The starting design was a 117-residue nanobody modelled against a bacterial acylphosphatase, where it sat across a face of β-strands and an adjoining loop.

Target: MKLAEILVTGKVQGVWFRDFVKKNADVLNINGWVKNNNNGTVSITVEGKEKEIDRLIDKIKIGSLLSKVENVEVNWQPCFNKYNSFKIIR

Starting nanobody: QVQLQESGGGLVQAGGSLRLSCKASGILLRNNVVTWYRQAPGKERELVALITRRGAIKTVDSVKGRFTISRDNVQNTVYLEMNNLKPEDTAVYYCNAHHWIRDIEYWGQGTQVTVSS

Modelled complex:
């Protein structure tokens, strides 16, 4: 079990990107959250099995239909099972 | 105790150049997404350029090729090199530091850039 802190840069707000991340996280049994930042980037924190988080990151790099993901930065951390669901923070 | 101090603004002729600096104290800019915004009179504040923790850069189309953002981690300073300035670049330029993952944000006071024709 791992935690990943993820920053996404590109055309990633106003394009259903947070909903795309949540749907994929739910399918992969990954908990955490996703949030739009004021600077146009998207921040994501996830807990789960490393292999499933890697699969989520692959989906994030693809992005939602109308998005254009330009950069994905990942910071791995130990996990303490802090989250029990995946939420969009508005 | 956190402070962002912009400098390097001023009056310049169209076609000229300026280099803005944003020097931080109380935080490390390398742990933040650092963004230059500008606000012209009567307009909304707009993003100009940003640099991420790992050095990824985003620059808006209206200034692409003319403005370059960079970071010096030793001096804890982010720069905006502005070339081929136009009257439409006239604005107050603000430095913003947003922690790369947490919802924590700091603003500078702004520096005036005035481009005369």
């Amino acid at each position: 079990m791992k935690l990943a802190e993820i920053l996404v840069t590109g055309k990633v707000q106003g394009v259903w990107f947070r909903d795309f991340v949540k749907k994929n996280a739910d399918v992969l049994n990954i908990n955490g959250w996703v949030k739009n930042n004021n600077n146009g980037t998207v921040s994501i924190t996830v807990e789960g099995k490393e292999k499933e988080i890697d699969r989520l990151i692959d989906k994030i790099k693809i992005g939602s239909l109308l998005s254009k993901v330009e950069n994905v930065e990942v910071n791995w951390q130990p996990c303490f099972n802090k989250y029990n669901s995946f939420k969009i923070i508005r | 105790q956190v402070q962002l101090q912009e400098s390097g603004g001023g009056l310049v002729q169209a076609g000229g150049s300026l280099r803005l600096s944003c020097k931080a104290s109380g935080i490390l800019l390398r742990n933040n997404v650092v963004t230059w915004y500008r606000q012209a009179p009567g307009k909304e504040r707009e993003l100009v350029a940003l640099i991420t923790r790992r050095g990824a850069i985003k620059t808006v189309d209206s200034v692409k090729g003319r403005f370059t953002i960079s970071r010096d981690n030793v001096q804890n300073t982010v720069y905006l090199e502005m070339n081929n300035l136009k009257p439409e670049d006239t604005a107050v330029y603000y430095c913003n530091a947003h922690h790369w993952i947490r919802d924590i944000e700091y603003w500078g006071q702004g520096t005036q850039v005035t481009v005369s024709s």

Numbering runs sequentially along each chain and follows no antibody scheme. In CDR2, T52 packed on target L7 and hydrogen-bonded to E73, while R54 and A56 lay against target E73 and N71. In CDR3, W100 covered target E5, L7 and N75, I101 met E5 and S43, and H98, D103 and E105 reached N37, K35 and N38, respectively. Framework L47 rested on target N39.

Nothing here was measured: the structures were predicted, and each outcome came from comparing computed ratings of their interfaces. Every mutant was built on the best design so far, called the parent.

## Mutant 1: E105->I

E105 in CDR3 hydrogen-bonded to target N38. With isoleucine there, predicted affinity was lower, and the parent stayed. I105 only grazed N38, and a hydrocarbon side chain cannot hydrogen-bond to an amide, which probably explains the loss.

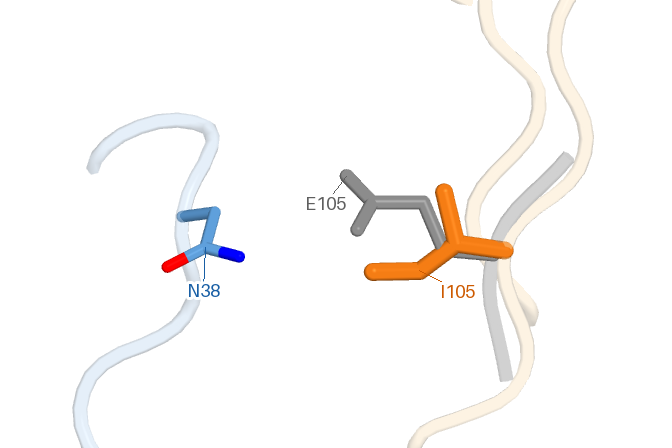
E105->I beside target N38, with the old side chain in gray, the new one in orange and target residues in blue. Each close-up shows one of several predicted models, with close polar atoms joined by dashes; a bond that most other predictions lack is treated as absent in the text.

## Mutant 2: L29->F, H98->L, D103->N

L29 in CDR1 had no lasting target contact, H98 packed on target N37, and D103 formed a salt bridge with target K35. The mutant scored below the parent and was dropped. F29 remained out of contact, L98 still met N37, and N103 lay against K35 without the salt bridge. Since the replacements came together, none could be blamed individually.

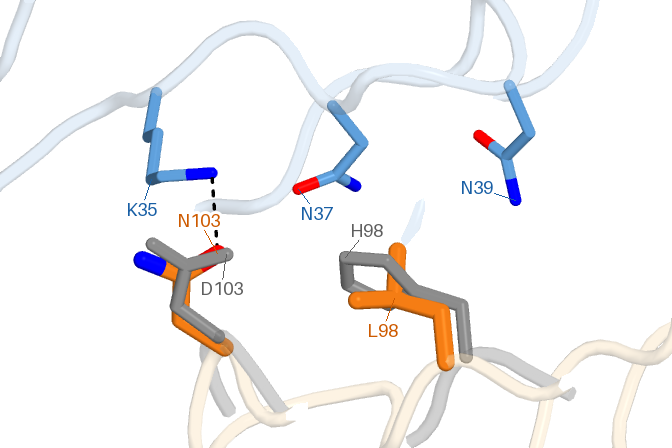
D103->N and H98->L with target K35, N37 and N39.

## Mutant 3: K58->R

K58 in CDR2 just brushed target G10. Arginine was expected to enhance affinity greatly, and this mutant became the parent. R58 packed on target T9 and G10 and formed a salt bridge with E70, while W100 shifted its contact from target N75 to I6. Both side chains are positive, so the gain likely came from arginine's reach and its flat guanidinium group, which can lie on a strand while pairing with a carboxylate.

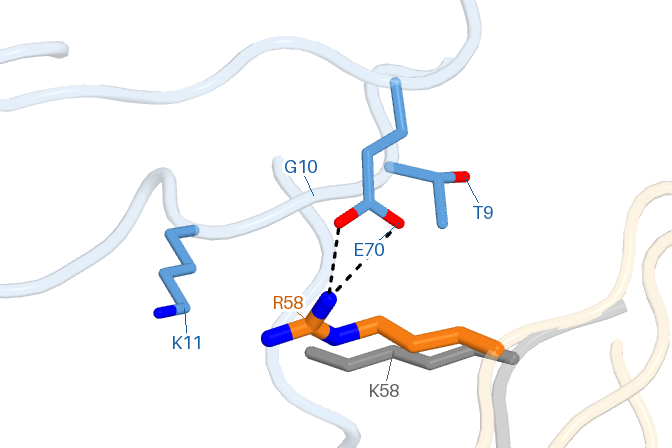
K58->R with target T9, G10, K11 and E70.

## Mutant 4: L50->Y

L50 in CDR2 packed on target N39 in the new parent. Tyrosine scored far below leucine and was discarded. The complex could no longer be modelled with confidence, so its contacts were unknown. The large ring may not have fitted against the target's loop.

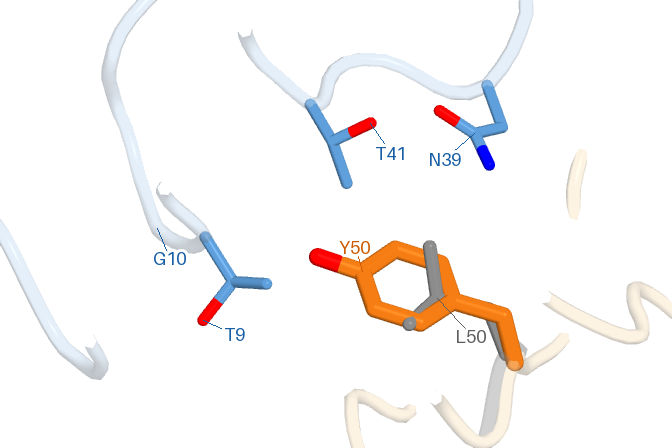
L50->Y with target T9, G10, N39 and T41.

## Mutant 5: D103->G

This replacement removed the CDR3 side chain that was salt-bridged to target K35. Predicted affinity fell, so D103 stayed. G103 hardly reached K35, and although W100 gained a backbone hydrogen bond to target S43, L50 lost its contact with N39. Leaving the lysine without a partner, and perhaps loosening the loop, could account for the drop.

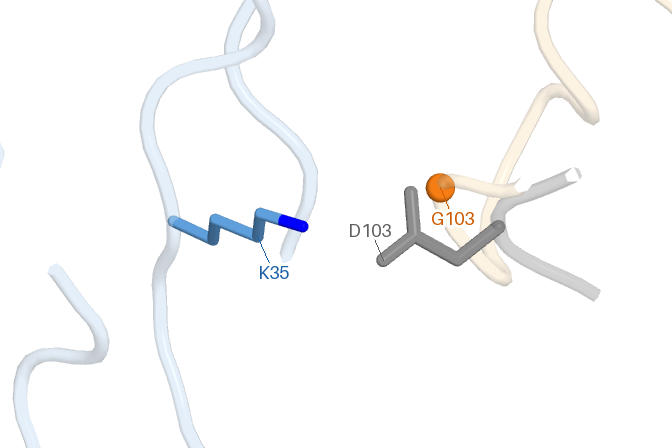
D103->G beside target K35.

## Mutant 6: A56->V, R58->L, I101->T

A56 rested on target N71, R58 engaged T9, G10 and E70, and I101 packed on E5. Together the replacements were expected to reduce affinity sharply, and none was kept. No reliable binding pose emerged. Losing the arginine was a plausible cause given mutant 3, but the other changes could also have contributed.

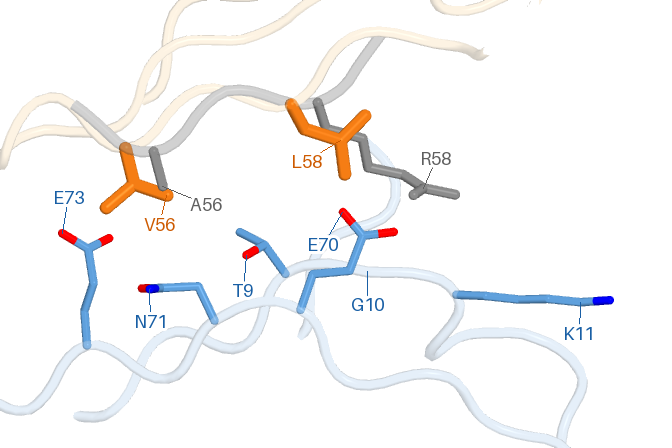
R58->L and A56->V with target T9, G10, K11, E70, N71 and E73.

## Mutant 7: A56->Y

The methyl group of A56 in CDR2 touched only target N71. Tyrosine scored above it and was carried forward. Y56 spread across target T9, E70 and N71 and hydrogen-bonded to E70. The ring apparently covered surface that alanine could not reach, and its hydroxyl suited the acidic patch already used by R58.

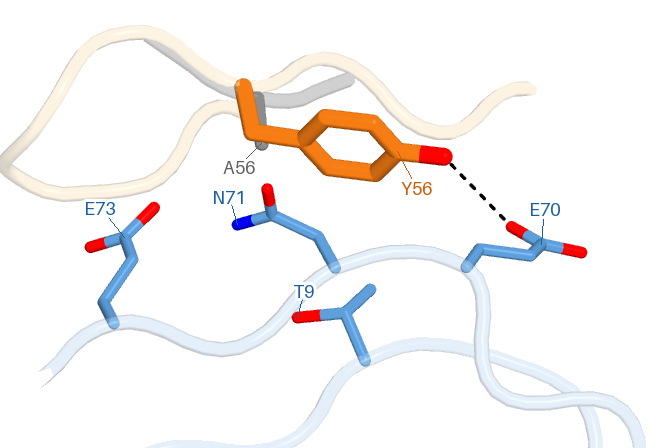
A56->Y with target T9, E70, N71 and E73.

## Mutant 8: V33->L

V33 in CDR1 made glancing contact with target L7 and N39. Predicted affinity was much lower with leucine, so valine remained. L33 packed on target L7, N39 and T41, but T52 lost L7 and E105 lost its hydrogen bond to N38. The longer side chain seems to have made its new contacts by disturbing established ones.

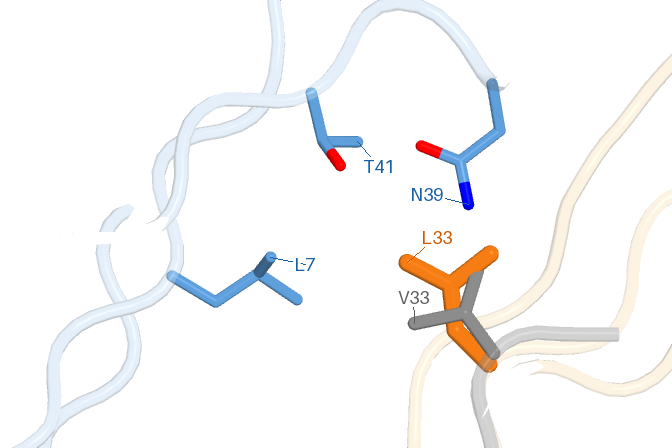
V33->L with target L7, N39 and T41.

## Mutant 9: D103->N

This time the amide replaced D103, the salt-bridge partner of target K35, with no other change. The mutant scored level with the parent, which was retained. N103 packed on K35 and hydrogen-bonded to it, and W100 gained a backbone hydrogen bond to target S43. Alongside the glycine result, this suggested that a polar partner for K35 mattered more than a negative charge. It also cast suspicion on the other replacements in mutant 2, although that parent differed.

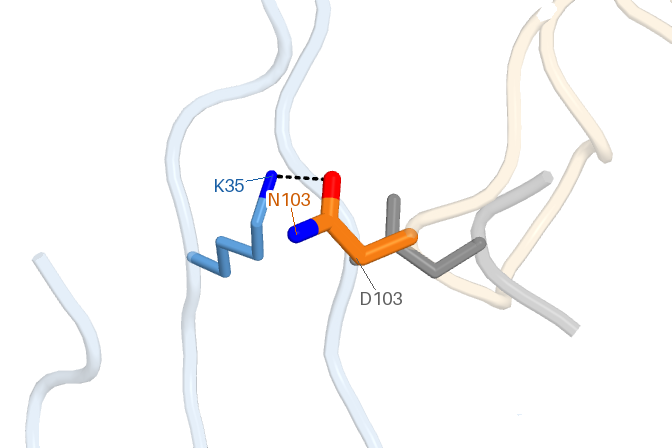
D103->N beside target K35.

## Mutant 10: N32->Y, R54->L, D103->N

N32 in CDR1 had no persistent target contact. R54 in CDR2 packed on target E73, bonded to it through its own backbone, and hydrogen-bonded to the backbone of V74, while D103 paired with K35. The combination was expected to enhance affinity, and all three replacements entered the parent.

Y32 stayed clear of the target, L54 kept the E73 contacts but lost V74, and N103 hydrogen-bonded to K35. R58 gained a hydrogen bond to the backbone of target G10, and W100 one to S43. D103->N alone had been neutral, so the gain probably involved position 32 or 54, though neither was isolated.

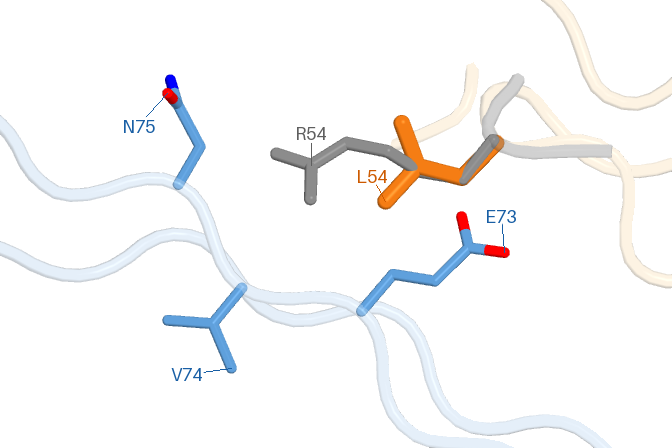
R54->L with target E73, V74 and N75.

## Mutant 11: N31->P

N31 in CDR1 made no sustained contact with the target. Predicted affinity was higher with proline, making this the next parent. P31 did not engage the target either; T52 gained packing on target E73, and L54 lost its backbone hydrogen bond there. These contacts did not explain the gain, though proline may have stiffened CDR1 in a useful shape.

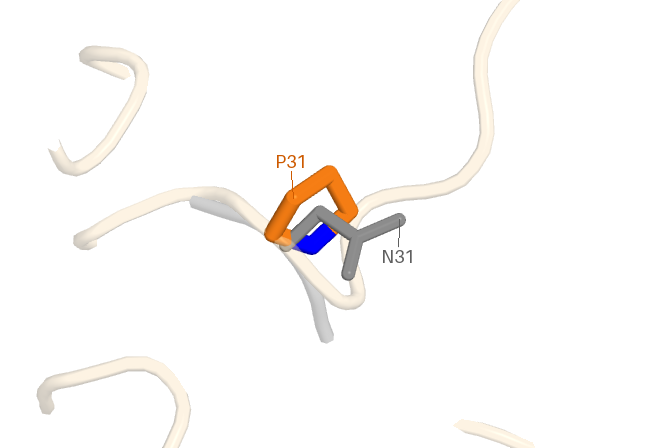
N31->P, with no target residue near enough to be drawn.

## Mutant 12: L54->D

L54 in CDR2 lay against target E73. Aspartate left predicted affinity essentially unchanged, and leucine stayed. D54 hydrogen-bonded to target N71 and, through its backbone, to E73, while binder R53 formed a salt bridge with E73. However, D54 put a negative charge near that glutamate, and T52 lost its hold on it. The gains and losses appear to have cancelled.

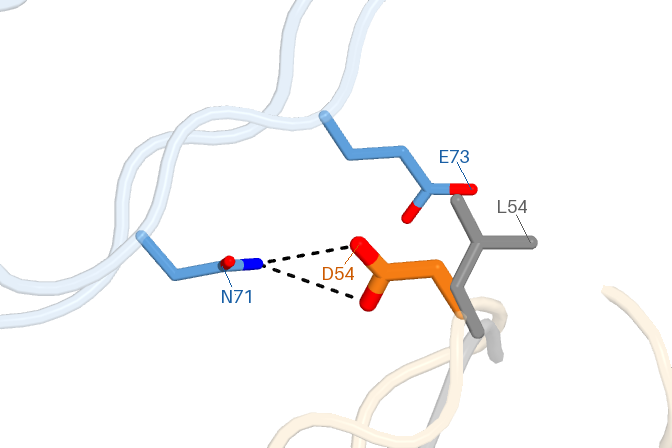
L54->D with target N71 and E73.

## Mutant 13: Y56->R

Y56 covered target T9, E70 and N71 and hydrogen-bonded to E70. Arginine scored below it and was not kept. R56 packed on and hydrogen-bonded to N71, but formed no salt bridge with the nearby glutamates, and R58 lost its packing on T9. The position seemed to reward the ring's coverage more than an extra positive charge.

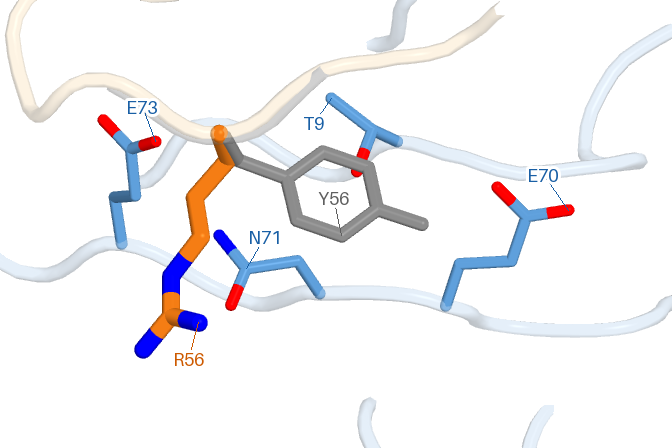
Y56->R with target T9, E70, N71 and E73.

## Mutant 14: I101->K

In this parent, I101 in CDR3 packed on target E5, I6 and W33. Lysine was expected to reduce affinity, so the parent stood. K101 formed a salt bridge with E5 but gave up I6 and W33. The charge pair, presumably weakened by water, did not appear to repay the lost hydrophobic packing.

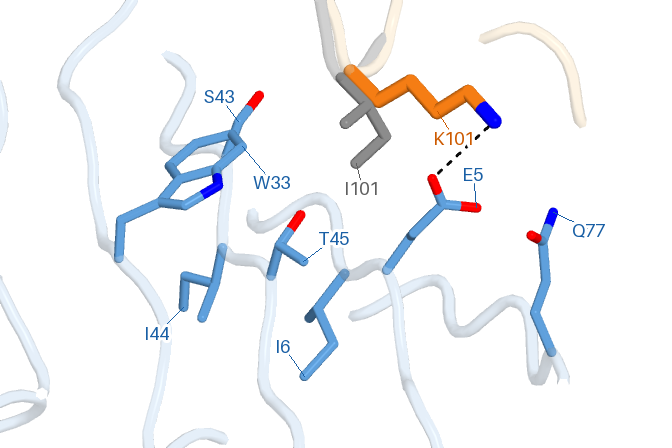
I101->K with target E5, I6, W33, S43, I44, T45 and Q77.

## Mutant 15: I101->R

Arginine next took the place of I101 against target E5, I6 and W33. This mutant scored far below the parent and was set aside. Like lysine, R101 paired with E5 and lost I6 and W33, supporting a preference for a compact nonpolar side chain. The contacts did not show why the penalty was larger.

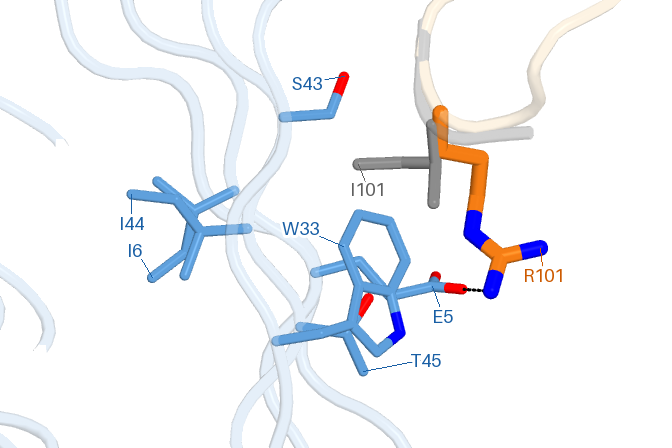
I101->R with target E5, I6, W33, S43, I44 and T45.

## Mutant 16: R58->N, H98->L, E105->Q

R58 lay on target T9 and G10 and paired with E70, H98 packed on N37, and E105 hydrogen-bonded to N38. Predicted affinity was far lower after these replacements, and the parent was kept. N58 scarcely reached T9 and E70, L98 still packed on N37, and Q105 only skimmed N38. Earlier mutants made the losses at 58 and 105 likely contributors, but their shares could not be separated.

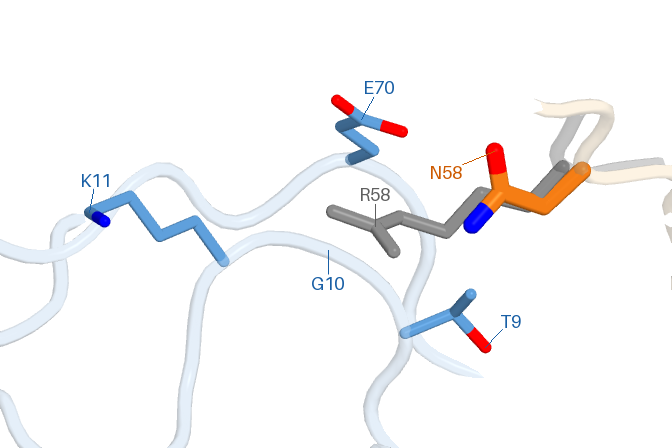
R58->N with target T9, G10, K11 and E70.

## The best design

Mutant 11 was the best overall, carrying N31->P, N32->Y, R54->L, A56->Y, K58->R and D103->N. It scored far above the start, and its interface was predicted with confidence.

Final nanobody: QVQLQESGGGLVQAGGSLRLSCKASGILLRPYVVTWYRQAPGKERELVALITRLGYIRTVDSVKGRFTISRDNVQNTVYLEMNNLKPEDTAVYYCNAHHWIRNIEYWGQGTQVTVSS

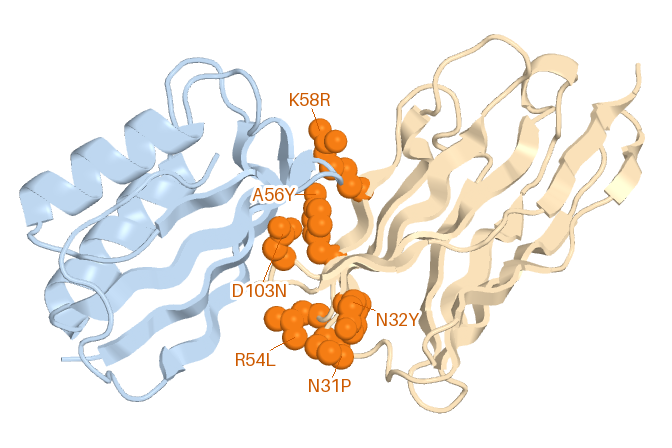
The final complex, with the target in pale blue, the binder in pale orange and side chains that differ from the start as orange spheres.

## What this target wants from a binder

The predictions favored a CDR2 that covered target T9, G10, E70 and N71, with arginine at 58 and tyrosine at 56 both bonding to E70. In CDR3, they favored hydrophobic isoleucine at 101 against target I6 and W33, a polar aspartate or asparagine at 103 for K35, and glutamate at 105 for N38. Binder T52 on target L7 and E73, and W100 across E5, I6, L7 and N75, also carried the interface, though neither was varied. Proline at 31 helped without direct contact, and position 54 accepted leucine or aspartate.

The models disfavored leucine at 33 and tyrosine at 50, both added bulk near target N39, as well as glycine at 103 and isoleucine at 105. Both combinations that removed R58 fared very poorly. Positive charges at 56 or 101 were also best avoided: even beside target glutamates, they scored below side chains that packed more broadly.